Student: How does a binder hold a site that combines a strand's exposed backbone, which needs hydrogen-bond partners, with a helix where small side chains sit among acidic ones? The target is the ribosomal subunit interface protein from Phycisphaerae, and the binder is a nanobody.

Target sequence: MKIQINYGDVEGSDALAARVTESVESAIGRFEDRVTRVEVHLRDDKQGRSGPDDNRCTMEARPAGEQPFVVEARHSDLYQAVHDCAAKLKRATTRYFERKEEV

Starting nanobody: QWQLVESGGGLVQAGGSLRLSCTASGFAVSTNGLGWYRQTAGNEREWVALIMKDGSTLYADSVKGRFTISRDNAKNTVYLQMNSLKPEDTAVYYCTAWVKQSPKTSLLYWGQGTPVTVSS

Structure prediction before any mutation:
Amino acid sequence: MKIQINYGDVEGSDALAARVTESVESAIGRFEDRVTRVEVHLRDDKQGRSGPDDNRCTMEARPAGEQPFVVEARHSDLYQAVHDCAAKLKRATTRYFERKEEV
Amino acid sequence: QWQLVESGGGLVQAGGSLRLSCTASGFAVSTNGLGWYRQTAGNEREWVALIMKDGSTLYADSVKGRFTISRDNAKNTVYLQMNSLKPEDTAVYYCTAWVKQSPKTSLLYWGQGTPVTVSS
Repeated sequence: MKIQINYGDVEGSDALAARVTESVESAIGRFEDRVTRVEVHLRDDKQGRSGPDDNRCTMEARPAGEQPFVVEARHSDLYQAVHDCAAKLKRATTRYFERKEEV
Repeated sequence: QWQLVESGGGLVQAGGSLRLSCTASGFAVSTNGLGWYRQTAGNEREWVALIMKDGSTLYADSVKGRFTISRDNAKNTVYLQMNSLKPEDTAVYYCTAWVKQSPKTSLLYWGQGTPVTVSS
């Protein structure tokens, strides 16, 4: 399973990459043989006049040989947005593979 | 085609030491962030240590003062020196690298893992 991080307008760092990696692995690492790639997209919407505007985290999981599915979370704290997005990814991925097993 | 190959795992008594090695192929360890993660049986992978491309290091609180990450650019290798080992350090240890694909994109690579067992 490959993990790709797209920083967008967020300033990337090795520390941020490590946190994102830990969150993705915690969410779906048990499915690593059945998912070919996870793409993480980060965006910081604070560049203009931000109020309580949010960082966005989008995660796209690509099951082997099938169409990807996508989850998204927003939070005023980027690390919390990553955490929340990974929780959604865990639920979506678990539901997806449970349906496959019912067939 | 990038690879990471781990070695140095094994069985050791509590209080002992091990040094894990991770040799990279296809990219330079001097220009990418590398780290170590570990996974205990039935649990999530947890971050252990990070060495950044500028040479600075970060450690998880659970290993701080006991573990040291370092690199040898000439051998294209990253090391994890583990001292004062405890039974709770028992895990499969994974080497990772965040290889830049473009200015705004990194791709994560994993090693196969090397098991470490610390007996009491």

Tutor: Numbering runs sequentially along each chain, not by an antibody scheme. The binder's CDR3 loop pairs with the backbone of target I3, I5 and Y7, CDR2 meets target D14, and the framework reaches further along the helix. Every structure and outcome here is a model's prediction, not a laboratory measurement.

Student: With the starting nanobody as the template, what does K104G do?

Tutor: It is predicted to weaken binding. In CDR3, K104 pairs with the backbone of target Y7, and it touches target G8 and hydrogen-bonds to its backbone. The glycine mutant cannot be placed reliably, so extra loop flexibility is only a possible explanation.

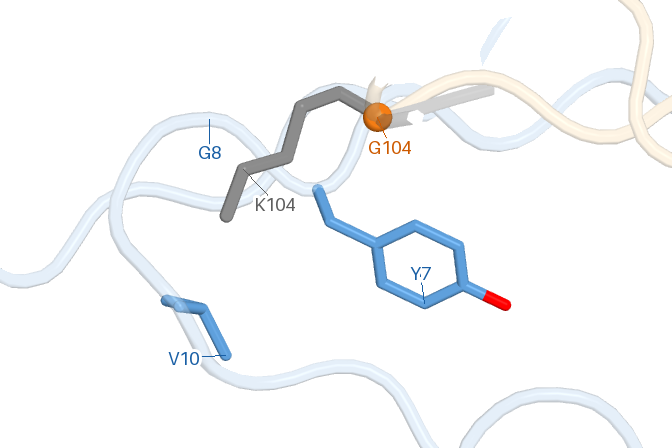
K104G is shown with the old side chain in gray, the new residue in orange, and target Y7, G8 and V10 in blue. Dashes in these pictures mark polar contacts in a single prediction; the discussion ignores those that don't recur across predictions.

Student: What about W98Q, in the same loop?

Tutor: Computed binding goes down. Tryptophan lies against target A17, A18 and T21, with hydrogen bonds to T21 and the A17 backbone. No dependable arrangement emerges for glutamine, which probably cannot cover that patch as a broad ring does.

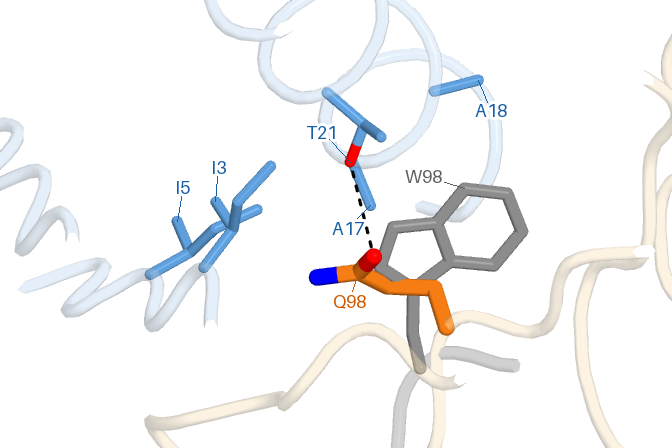
W98Q is shown with target I3, I5, A17, A18 and T21.

Student: And M52F, in CDR2?

Tutor: The calculation disfavors it. Methionine rests against target D14. A rigid ring may fit there less easily, but the mutant's placement is too uncertain to tell.

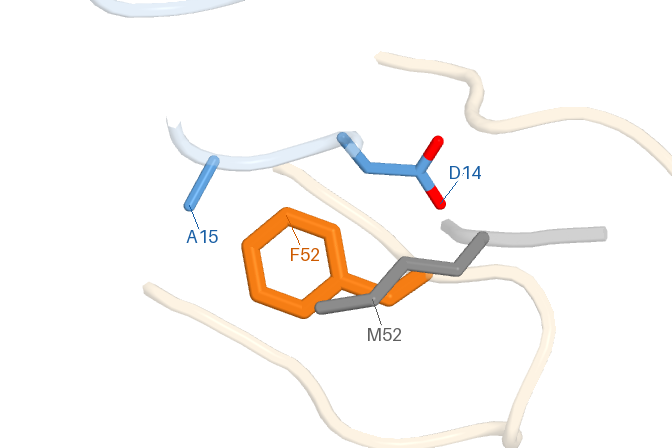
M52F appears beside target D14 and A15.

Student: How does S106V fare in CDR3?

Tutor: It is predicted to bind far more tightly and becomes the template. Valine keeps serine's backbone hydrogen bond with target I5 and its contact with Y7, while adding packing against I5. Binder K53 also gains a salt bridge to target D14. Valine is nonpolar and favors extended backbones, which plausibly suits this strand pairing.

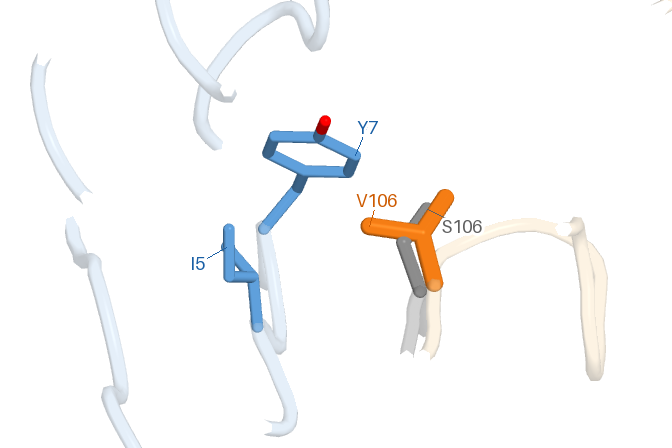
S106V is drawn with target I5 and Y7.

Student: With V106 in place, what happens with G33Y in CDR1?

Tutor: The modelled interface deteriorates sharply. Glycine only grazes target D14, and the tyrosine mutant has no trustworthy pose. Its ring may be too bulky for the space beside the helix.

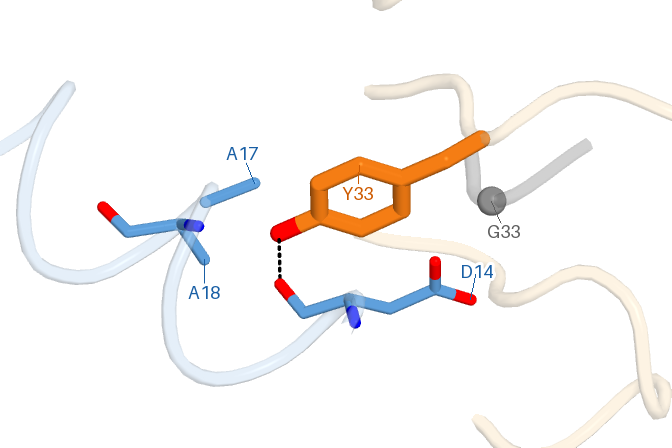
G33Y is shown with target D14, A17 and A18.

Student: And G33E?

Tutor: This is strongly disfavored by the calculation too. There is no reliable geometry to inspect, but replacing glycine with an acid so near target D14 could cause repulsion.

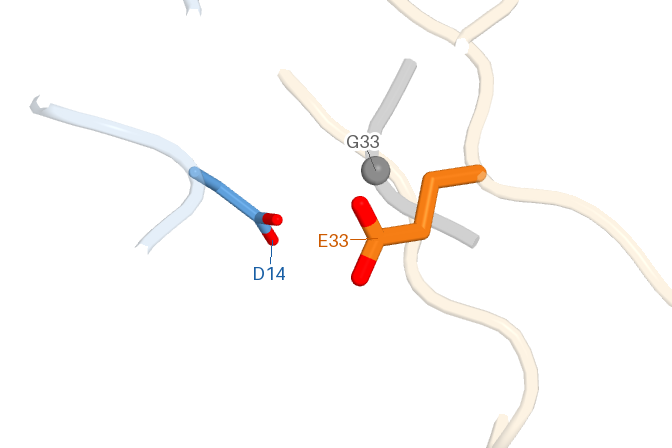
G33E appears with target D14.

Student: What about G33M?

Tutor: Computed binding goes up, and the template now includes M33. Methionine settles against target D14 and A18, suggesting that a flexible, nonpolar chain fills space that glycine leaves empty. Other contacts shift as well. Binder E44 and R45 gain packing against target G29 and E32, respectively, and binder W110 hydrogen-bonds to the target M1 backbone. Binder Y37 lets go of target A18 and T21, and binder L50 leaves target D14.

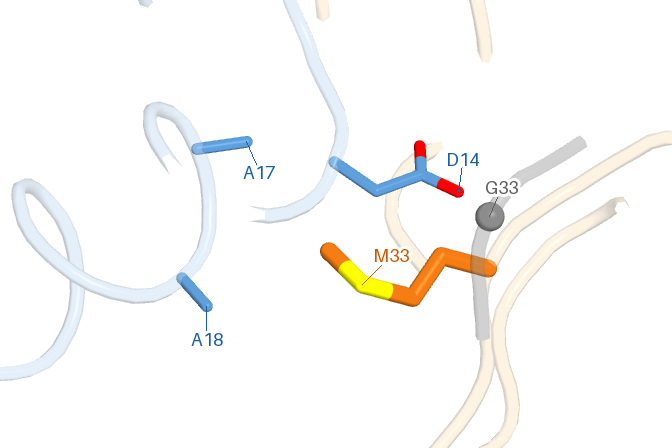
G33M is drawn with target D14, A17 and A18.

Student: Back in CDR3, what does T105L do?

Tutor: This mutant is predicted to bind more weakly. Threonine touches target Q4 and hydrogen-bonds to N6. Leucine touches both but lacks the hydroxyl, so the lost bond is the likely cost.

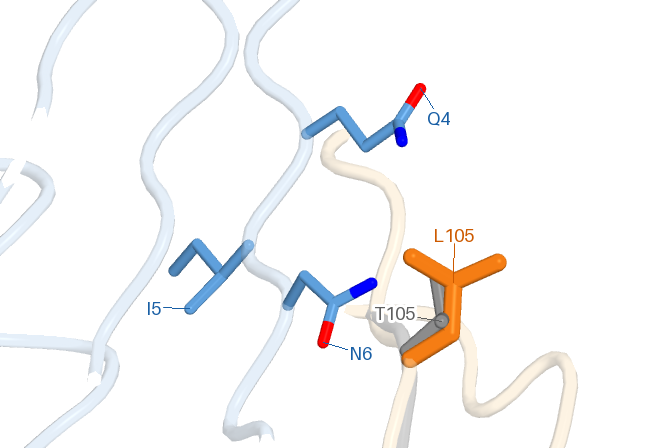
T105L is shown with target Q4, I5 and N6.

Student: How about V106K?

Tutor: Computed binding falls steeply. Lysine preserves the backbone bond to target I5 and the contact with Y7. It even adds a salt bridge to target D14, while binder Y37 and W98 gain packing. These contacts do not explain the drop; perhaps confining a charge beside the strand costs more than the bridge returns.

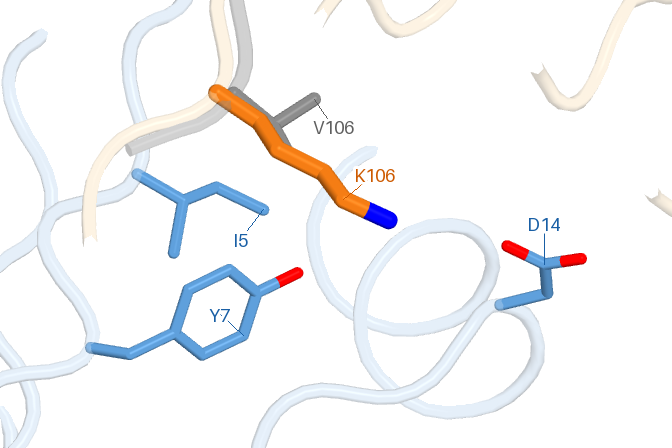
V106K appears with target I5, Y7 and D14.

Student: What does K104H change?

Tutor: The modelled interface deteriorates. Histidine retains the hydrogen bonds to the backbone of target Y7 and G8 but loses lysine's packing against G8. Lysine's reach or positive charge may matter.

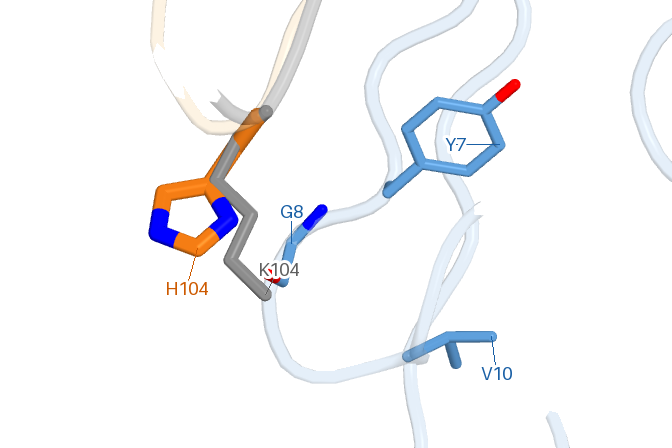
K104H is drawn with target Y7, G8 and V10.

Student: And L108K, further along CDR3?

Tutor: It is predicted to weaken binding. The backbone bond to target I3 survives, but the side chain leaves I3 for target T21 and E25, forming a salt bridge with E25. Binder E44, R45 and W98 also lose some packing. The new charge pair apparently cannot make up for those losses.

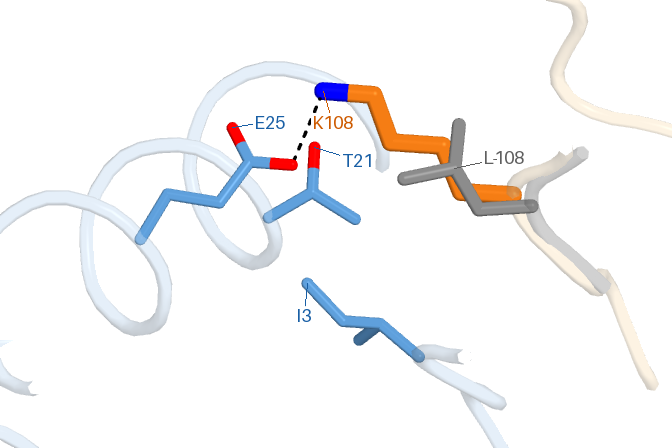
L108K is shown with target I3, T21 and E25.

Student: What does M52F do now that the template carries M33 and V106?

Tutor: Again the calculation disfavors it. This time phenylalanine can be placed, and it lies against target D14 as methionine does, so the contacts leave the difference unexplained.

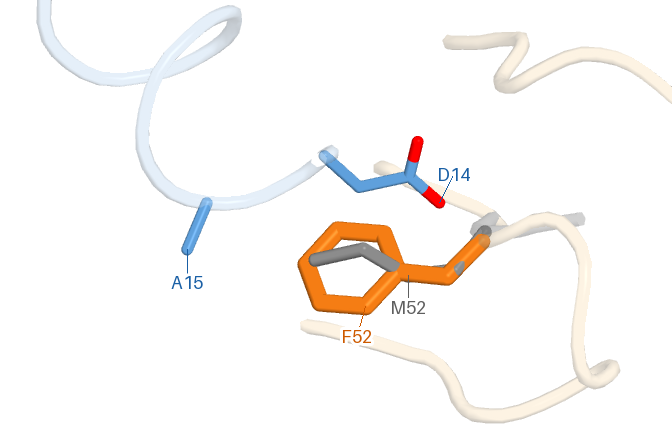
M52F is drawn with target D14 and A15.

Student: How does M33Q fare?

Tutor: It is predicted to bind much more weakly. Glutamine stays against target D14 and adds a hydrogen bond to its backbone, but loses methionine's contact with target A18. Since the two side chains are similar in length, nonpolar character seems important here.

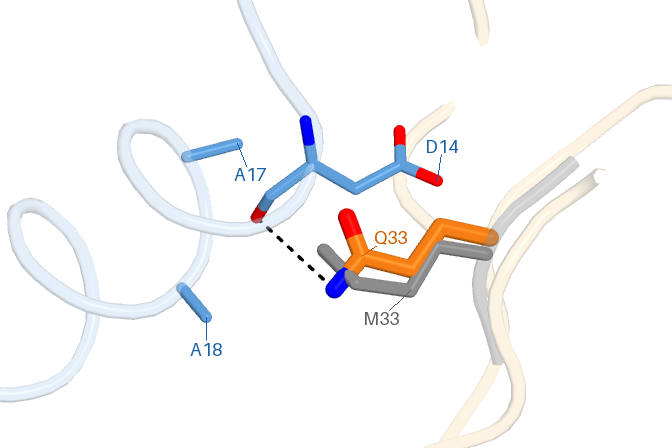
M33Q appears with target D14, A17 and A18.

Student: What about K104D?

Tutor: Computed binding goes down a long way. Only the backbone pairing with target Y7 remains, without the hydrogen bond or packing at G8. Taken with glycine and histidine, this suggests that a long, positive side chain suits the position, while a short acid may be repelled by the acidic target surface.

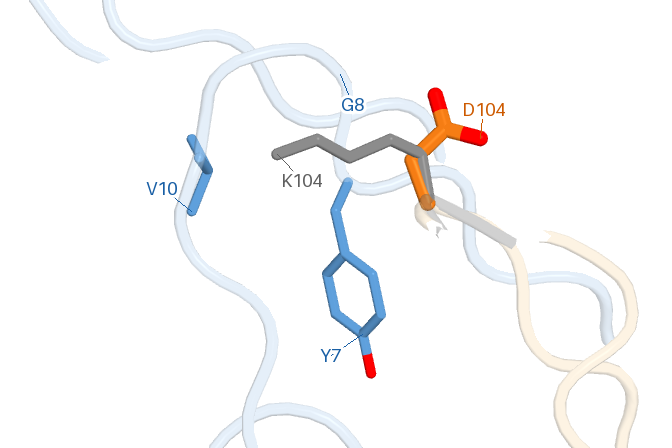
K104D is shown with target Y7, G8 and V10.

Student: And L108V?

Tutor: The modelled interface improves, so V108 joins the template. Like leucine, valine pairs with the backbone of target I3 and nestles against that residue. The contacts alone do not explain the gain, though valine's preference for strands may help.

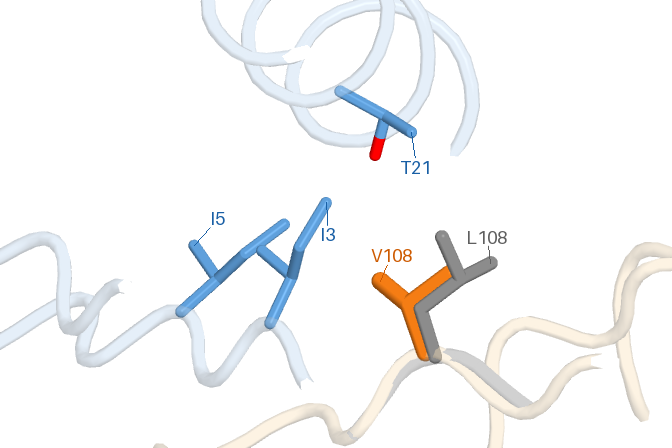
L108V is drawn with target I3, I5 and T21.

Student: What happens with T105P?

Tutor: It is predicted to weaken binding greatly. Proline touches target Q4 and N6 but loses threonine's hydrogen bond to N6. Next door, binder K104 loses its backbone pairing with target Y7 and its packing against G8, although binder W110 gains contact with target T21. Proline's ring probably distorts the paired strand.

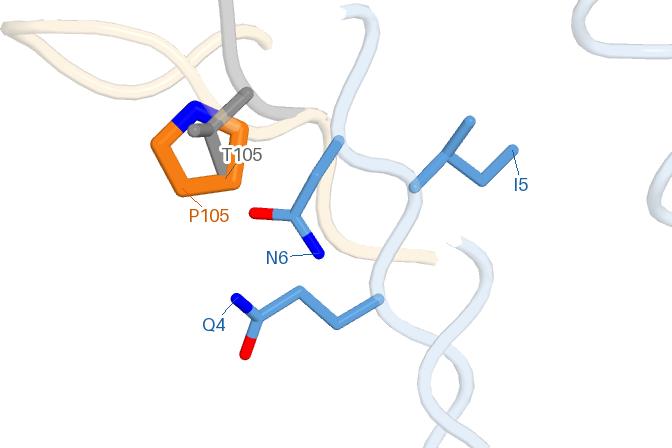
T105P appears with target Q4, I5 and N6.

Student: How about M33Y?

Tutor: The calculation strongly disfavors it. In this template, methionine fits against target D14, A17 and A18, whereas the tyrosine mutant finds no convincing pose. As with G33Y, crowding is a plausible cause.

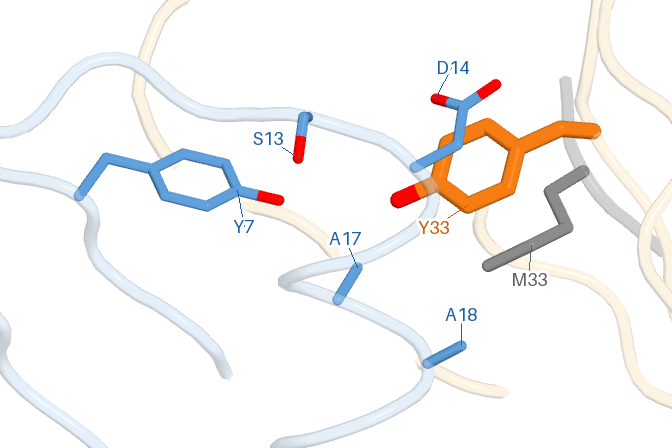
M33Y is shown with target Y7, S13, D14, A17 and A18.

Student: Which design ranks highest overall?

Tutor: G33M+S106V+L108V, which is predicted to bind far more tightly than the start and has a confidently modelled interface.

Its sequence: QWQLVESGGGLVQAGGSLRLSCTASGFAVSTNMLGWYRQTAGNEREWVALIMKDGSTLYADSVKGRFTISRDNAKNTVYLQMNSLKPEDTAVYYCTAWVKQSPKTVLVYWGQGTPVTVSS

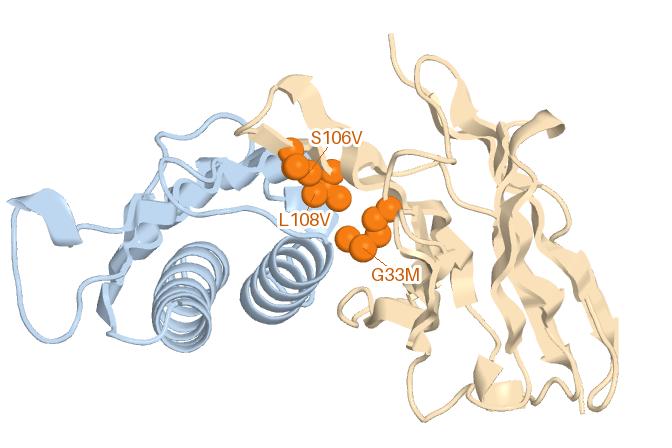
The whole final complex is shown with the target in pale blue, the binder in pale orange, and the side chains of G33M+S106V+L108V as orange spheres.

Student: So what does this target want from a binder?

Tutor: The predictions favor a CDR3 that pairs backbone to backbone with target I3, I5 and Y7. Along it, they prefer compact, nonpolar valines at binder positions 106 and 108, a threonine at 105 to hydrogen-bond with target N6, and a lysine at 104 beside target G8.

Against the helix, they favor the broad ring of binder W98 over target A17 and T21, and flexible methionines at binder positions 33 and 52 near target D14. Binder K53 and R45 supply modelled salt bridges to target D14 and E32, although no edit tests them.

The calculations argue against aromatic rings at binder positions 33 and 52, glutamate or glutamine at 33, glutamine at 98, glycine, histidine or especially aspartate at 104, and leucine or especially proline at 105. They also disfavor lysine at 106 and 108, where a nonpolar side chain ranks higher even though lysine gains a salt bridge.